# Tuning a nanobody against a DUF721 protein

The target is a DUF721 domain-containing protein from a Candidatus Saccharibacteria bacterium.

Target sequence: MQSLQDIMGNRNFDEPVEVTVIKDFVRKQFQMDVGVYLQTHSITITTPSSGLAGSLRPLLHKLKKELKTEKKLFIRIG

Starting nanobody, numbered sequentially along the chain: QVQLVESGGGVVQTGDSLMLSCTVSGHISDDYYSGWFRQTPRKQREFVAAITPSLGLTIYGNSVKGRFTVSRDNAKNMVYLRMNSLKPEDTAVYFCAVLVDGPLLSRPAENYDYWGQGTQVTVSS

Backbone model:
Amino acid sequence: MQSLQDIMGNRNFDEPVEVTVIKDFVRKQFQMDVGVYLQTHSITITTPSSGLAGSLRPLLHKLKKELKTEKKLFIRIG
Amino acid sequence: QVQLVESGGGVVQTGDSLMLSCTVSGHISDDYYSGWFRQTPRKQREFVAAITPSLGLTIYGNSVKGRFTVSRDNAKNMVYLRMNSLKPEDTAVYFCAVLVDGPLLSRPAENYDYWGQGTQVTVSS
Repeated sequence: MQSLQDIMGNRNFDEPVEVTVIKDFVRKQFQMDVGVYLQTHSITITTPSSGLAGSLRPLLHKLKKELKTEKKLFIRIG
Repeated sequence: QVQLVESGGGVVQTGDSLMLSCTVSGHISDDYYSGWFRQTPRKQREFVAAITPSLGLTIYGNSVKGRFTVSRDNAKNMVYLRMNSLKPEDTAVYFCAVLVDGPLLSRPAENYDYWGQGTQVTVSS
């Protein structure tokens, strides 16, 4: 039987920090939601909005730098 | 060669707001990541918040998410922590910390390069 501490203490799902940080940034700067998916060598940001994708593309270099990640960043519309 | 000085601590009531400031000075290279930690007696330092130098990417500790806001003013080399809806559990010494080179928005205290001396925040019932 799981301990009460395990049930209560782990109710918060461990989303990778990159996912949370990117979603919060886009929400703060653009008031829009995105999907963020981590793979072994890449981070993919998804949005149905071509306008948002266009606004995010020029930021990807700086975002990669500030995340201090070796992964390549991509944007997909969908 | 890097000095961090916190200010703005004090004694407040439950439900109050308070803003802490951290002045970063000295010979520090261009981009640095800033974090806030807090410590109570008999406990390890708890991660509170961190912010990146340019885009202002932020992360928060679970116990403060939604109540605290970290921000920075690069022109003044200042880092801020606005604390809203304060509770007695928020009573602690608050430390500003800087990370020049290291992992992404690091939460572990041992990853931070420079530390302030701390400022006391006491929240009364």

All structures and binding outcomes here are computed predictions, not measurements.

## D31G, L55F and G56W

Which is predicted to bind more tightly, the D31G/L55F/G56W candidate or the starting design?

Result: The starting design, by far.

In the starting binder, CDR2's L55 nestles against target F25, K62, L63 and E66, G56's backbone hydrogen-bonds to target K28, and CDR1's D31 only grazes the target. The candidate has no reliable pose, perhaps because two new aromatic rings crowd CDR2.

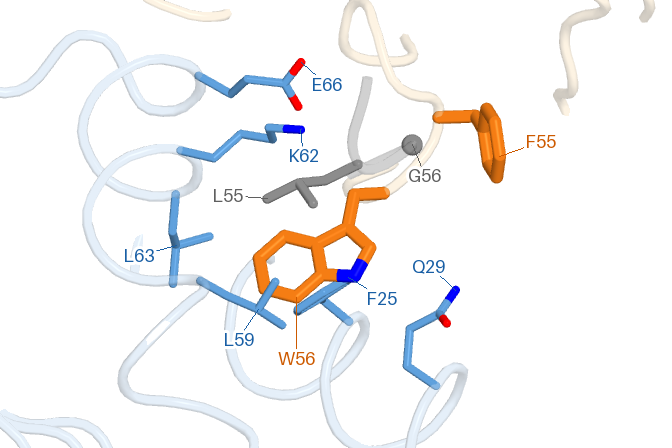
L55F and G56W overlaid on the earlier pose near target F25, K62 and E66, with old side chains gray, new ones orange and target residues blue. Dashes in these pictures mark polar contacts in a single prediction; only those that persist from model to model count as bonds in the text.

## Y33F and L57I

Would Y33F with L57I be a predicted step backward?

Result: Yes, modelled binding worsens sharply.

Losing the hydroxyl at CDR1 position 33 removes a hydrogen bond to target E66's backbone. In CDR2, L57 reaches target V21, F25, L63 and L67, whereas isoleucine trades the last two for D24. The pose shifts, and new contacts elsewhere apparently fail to compensate.

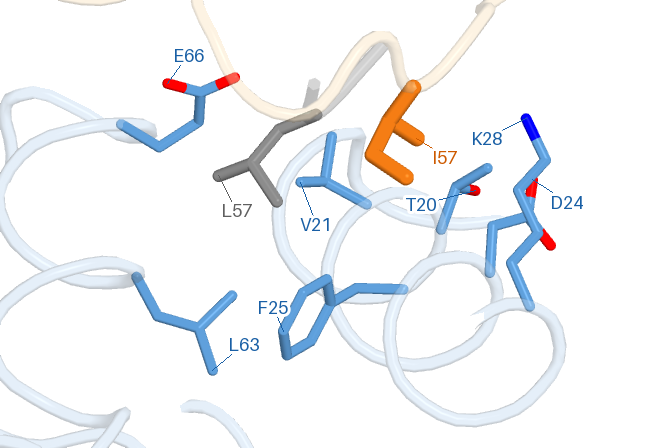
L57I beside target V21, D24, F25 and L63.

## L55P and L57F

Is the L55P/L57F candidate expected to bind more tightly than the running best?

Result: No, far less tightly.

Both leucines cover the target's hydrophobic patch around F25 and L63, and without them no dependable pose emerges. Proline may distort the backbone that bonds to target E66, while phenylalanine may be too bulky.

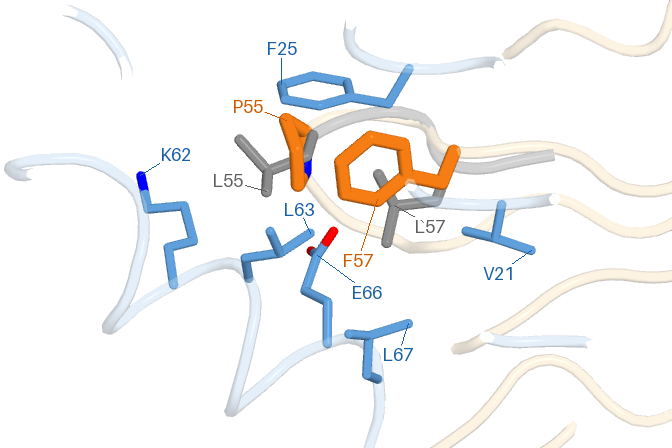
L55P and L57F overlaid on the earlier pose near target F25, L63 and E66.

## T52A, L57V and L104D

Statement: T52A, L57V and L104D together would impair predicted recognition. True?

Result: True, and severely.

Alanine lacks the hydroxyl that CDR2's T52 offers target E66, valine shortens position 57, and aspartate puts charge where CDR3's L104 meets target L67. Any of these could explain why the candidate finds no convincing pose.

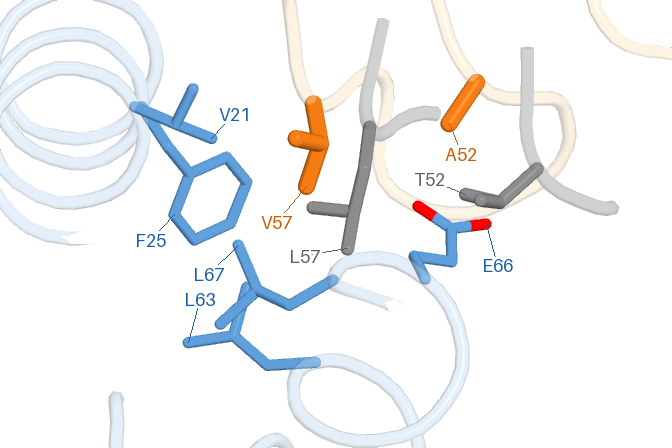
L57V and T52A with target V21, F25, E66 and L67.

## Y33D, P103N and L104P

Would ordering Y33D, P103N and L104P give me a better binder, going by the predictions?

Result: Yes, a better one, and all three substitutions carry forward.

Binder position 33 gives up its hold on target E66 and only brushes K68. In CDR3, N103 now meets K68, where proline had no steady contact, and position 104 moves from target L67 to K68. Gathering polar and acidic groups near this lysine may help, though no substitution is tested alone.

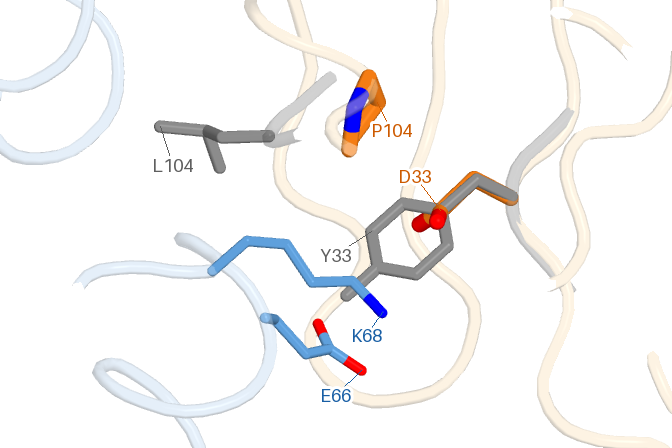
L104P and Y33D near target E66 and K68, with the old binder overlaid on the new pose.

## I59L and L105I

Which has the tighter predicted binding, the I59L/L105I candidate or the running best?

Result: The candidate, which becomes the running best.

In CDR2, I59 touches only target V17, while leucine spans V17, T20 and V21. CDR3's position 105 retreats from V17, V21 and L67, keeping only glancing contact with the valines. Leucine's wider coverage of the target helix at position 59 plausibly outweighs that loss.

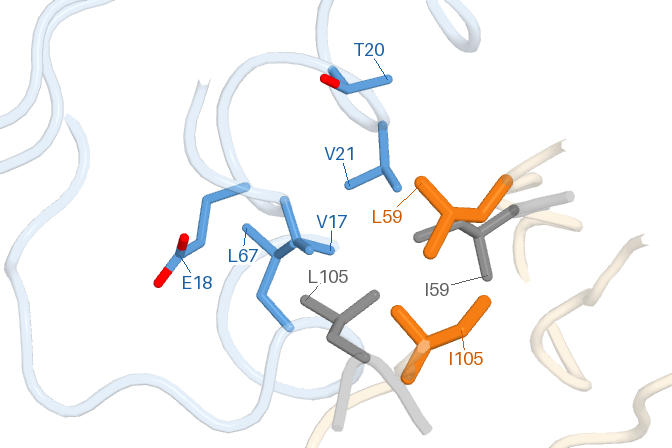
I59L and L105I beside target V17, T20, V21 and L67.

## D33Y, N103P and I105L

Would restoring the starting residues through D33Y, N103P and I105L set predicted binding back?

Result: Yes, it worsens.

In the running best, D33 now forms a salt bridge with target K68, and N103's backbone hydrogen-bonds to the same residue. Both links vanish. Y33 regains its bond to target E66 and L105 rests on target V21, but these seem to be poorer substitutes.

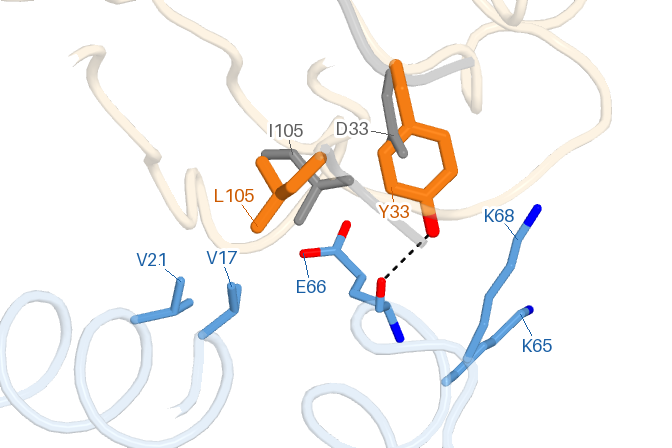
D33Y and I105L near target V21, E66 and K68.

## L59I and N103S

Does the L59I/N103S candidate bind more tightly than the running best in the model?

Result: No, less tightly.

Binder S103 preserves the backbone bond to target K68, while I59 loses target T20 and V21. That points to position 59 as the likelier cause.

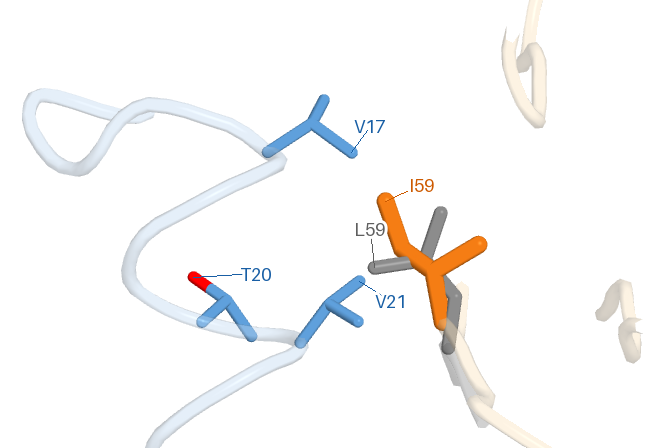
L59I beside target V17, T20 and V21.

## D33L and L57V

Statement: D33L with L57V would harm modelled recognition. True?

Result: True, it suffers greatly.

Uncharged L33 loses the salt bridge to target K68, and the shorter V57 keeps target V21 and F25 but misses L63 and L67. Binder I105 picks up target V17 and L67, apparently too little to make up for these losses.

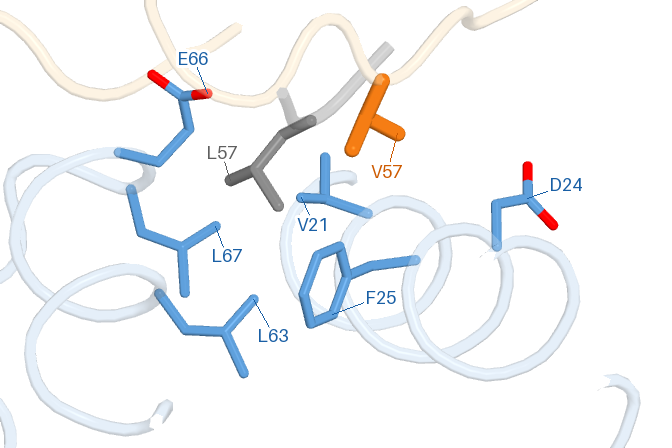
L57V among target V21, F25, L63 and L67.

## S34A, S54I and V100R

Should I expect a better binder from ordering S34A, S54I and V100R?

Result: Yes, predicted binding improves, and all three join the running best.

Binder positions 34 (CDR1) and 100 (CDR3) have no steady target contact before or after. In CDR2, I54 lies against target E66 and bonds to it through the backbone, just as serine does, while L55 loses its packing against E66. These contacts do not explain the gain.

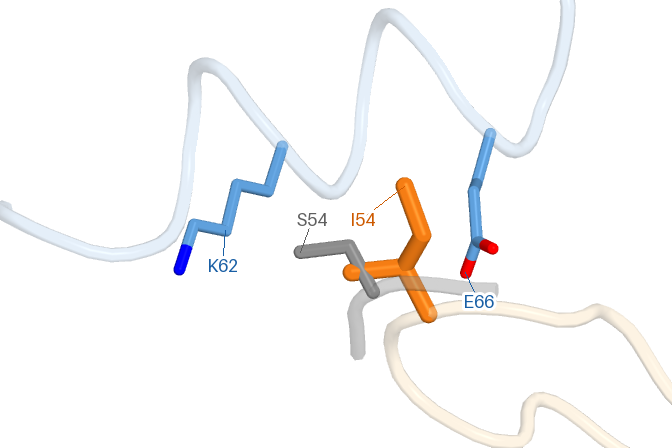
S54I beside target K62 and E66.

## T52N and L59Y

Compare the T52N/L59Y candidate with the running best: which is predicted to bind more tightly?

Result: The running best, by a wide margin.

Binder N52 loses the hydrogen bond to target E66, and bulky Y59 merely skims target V21 and D24. The pose moves, pulling binder L57 off target L63 and L67 and breaking a salt bridge between framework K65 and target D24. Binder D33 also lands near target E66, where like charges probably repel.

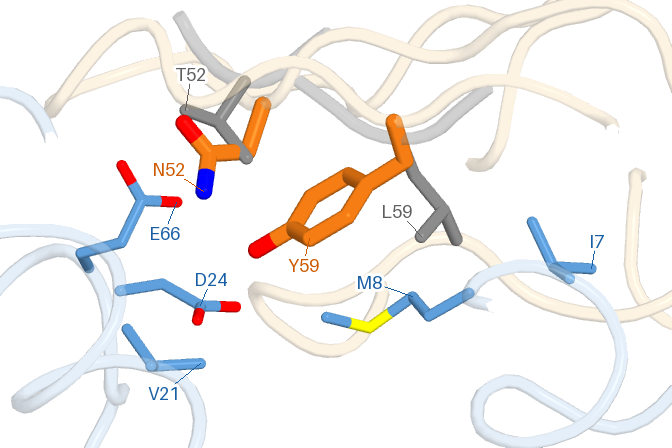
L59Y and T52N near target V21, D24 and E66, with the old binder overlaid on the new pose.

## L55V, L57Q and L59W

Would L55V, L57Q and L59W be a step backward in predicted binding?

Result: Yes, a large one.

These three CDR2 leucines cover the target from V17 across to L63 and L67. With a shorter, a polar and a much larger side chain in their places, the model cannot settle on a pose, suggesting that this surface needs a close nonpolar fit.

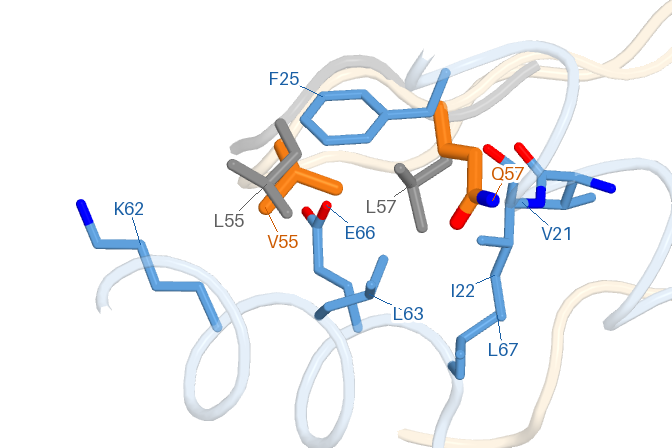
L55V and L57Q overlaid on the earlier pose near target V21, F25 and L63.

## L55K and R107I

Is the L55K/R107I candidate predicted to bind more tightly than the running best?

Result: No, much less tightly.

The candidate has no reliable pose. CDR3's R107 only grazes target V17, so suspicion falls on L55K, which would put a positive charge against the target's nonpolar F25 and L63 and beside its K62.

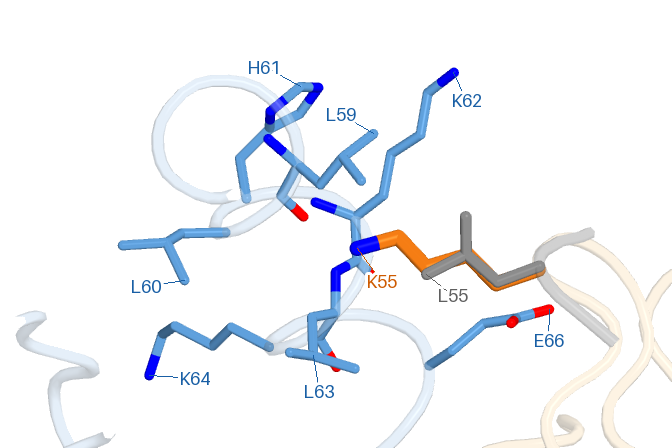
L55K overlaid on the earlier pose near target K62, L63 and E66.

## L57A and G102N

Statement: L57A with G102N would weaken predicted recognition. True?

Result: True, recognition is impaired.

Binder A57 meets target V21 and D24 but leaves F25, L63 and L67, while CDR3's position 102 only brushes target K68 either way. Binder L59 also loses target V21, and the salt bridge to target D24 breaks. New contacts, including a bond from binder D31's backbone to target K68, may cushion the loss.

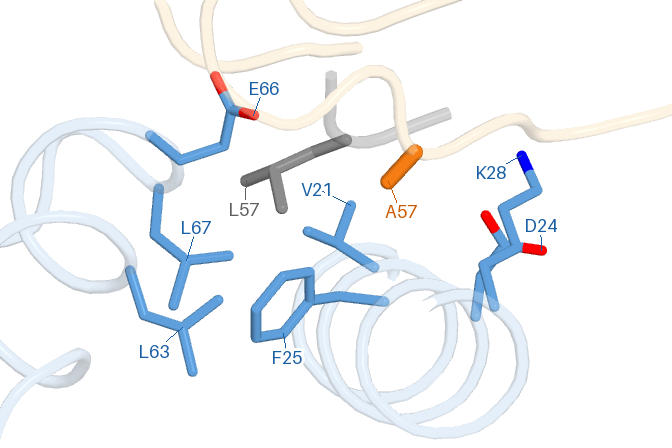
L57A among target V21, D24, F25 and L63.

## D33E, T52S and L57M

Would ordering D33E, T52S and L57M give me a better predicted binder?

Result: No, a far worse one.

Binder M57 keeps all of leucine's partners and adds target E66. S52 still hydrogen-bonds to E66 but no longer presses against it. E33 loses the salt bridge despite keeping its charge, and binder N103's bond to target K68 goes too. Releasing K68 may be the main cost.

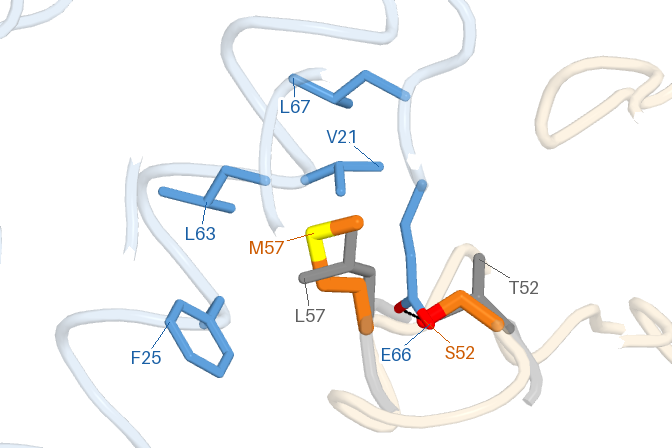
L57M and T52S near target F25, L63 and E66.

## L59I and N103G

Which is expected to bind more tightly, the L59I/N103G candidate or the running best?

Result: The running best, by far.

Binder I59 again reaches only target V17. Unlike serine earlier, G103 also loses the backbone bond to target K68, perhaps through added loop flexibility. That could explain the steeper drop, although the running best has changed in between.

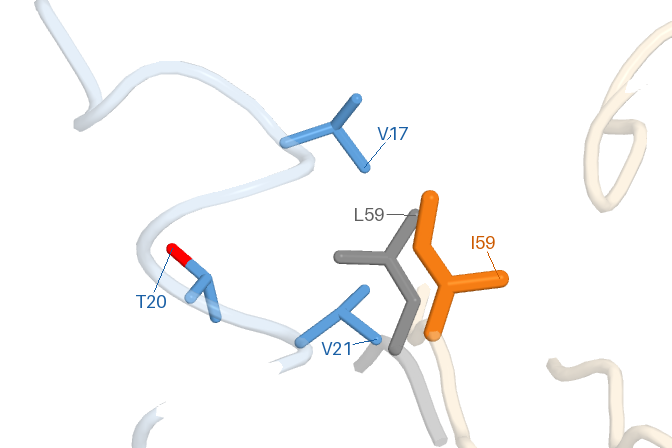
L59I next to target V17, T20 and V21.

## I54N, G56K and L57F

Would I54N, G56K and L57F move predicted binding backward?

Result: Yes, a long way.

Binder I54 sits against target E66, G56 skims target K28 and E66, and L57 lies in the hydrophobic patch. The candidate yields no trustworthy pose, like the earlier one carrying L57F. Crowding by phenylalanine, or repulsion between binder K56 and target K28, could be responsible.

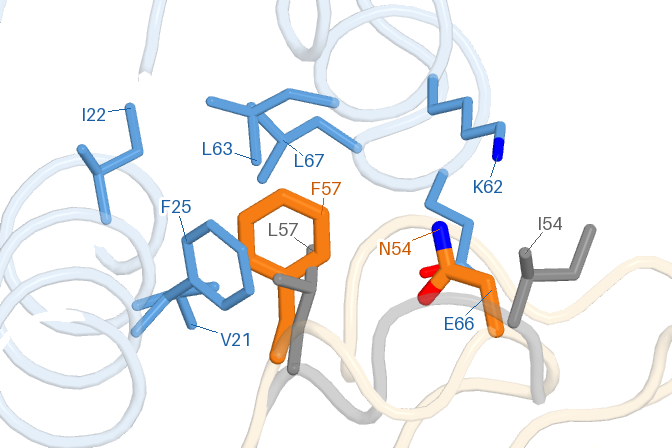
L57F and I54N overlaid on the earlier pose near target F25, L63 and E66.

## The overall best design

The best design carries Y33D, S34A, S54I, I59L, V100R, P103N, L104P and L105I. It is predicted to bind far better than the start, with a confidently modelled interface.

Final sequence: QVQLVESGGGVVQTGDSLMLSCTVSGHISDDYDAGWFRQTPRKQREFVAAITPILGLTLYGNSVKGRFTVSRDNAKNMVYLRMNSLKPEDTAVYFCAVLRDGNPISRPAENYDYWGQGTQVTVSS

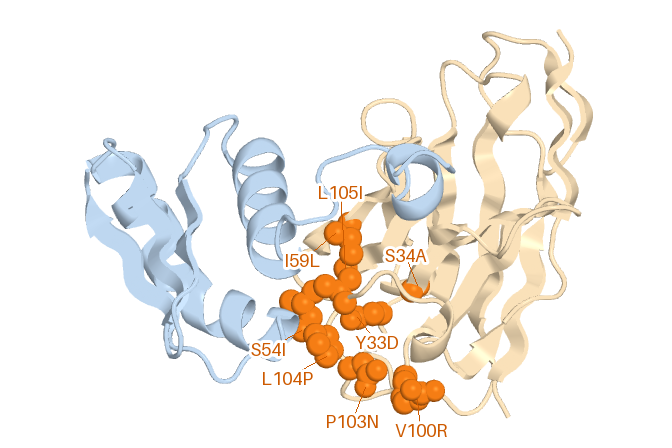
The final complex, with the target pale blue, the binder pale orange and side chains that differ from the start as orange spheres.

## What this target wants

The predictions favor three CDR2 leucines on the target's helices: L55 against F25, K62 and L63; L57 against V21, F25, L63 and L67; and L59 against V17, T20 and V21.

Polar links surround them. Binder T52 and the backbones of I54 and L55 hydrogen-bond to target E66. Target K68 takes a salt bridge from binder D33 and a backbone bond from N103, while framework K65 pairs with target D24.

Because substitutions always come in groups, individual effects remain inferences. Still, the predictions argue against aromatic, polar, shorter or differently branched replacements for the three leucines, large side chains at binder position 56, and changes that release target E66 or K68. Even glutamate in place of binder D33 fails to keep the modelled salt bridge.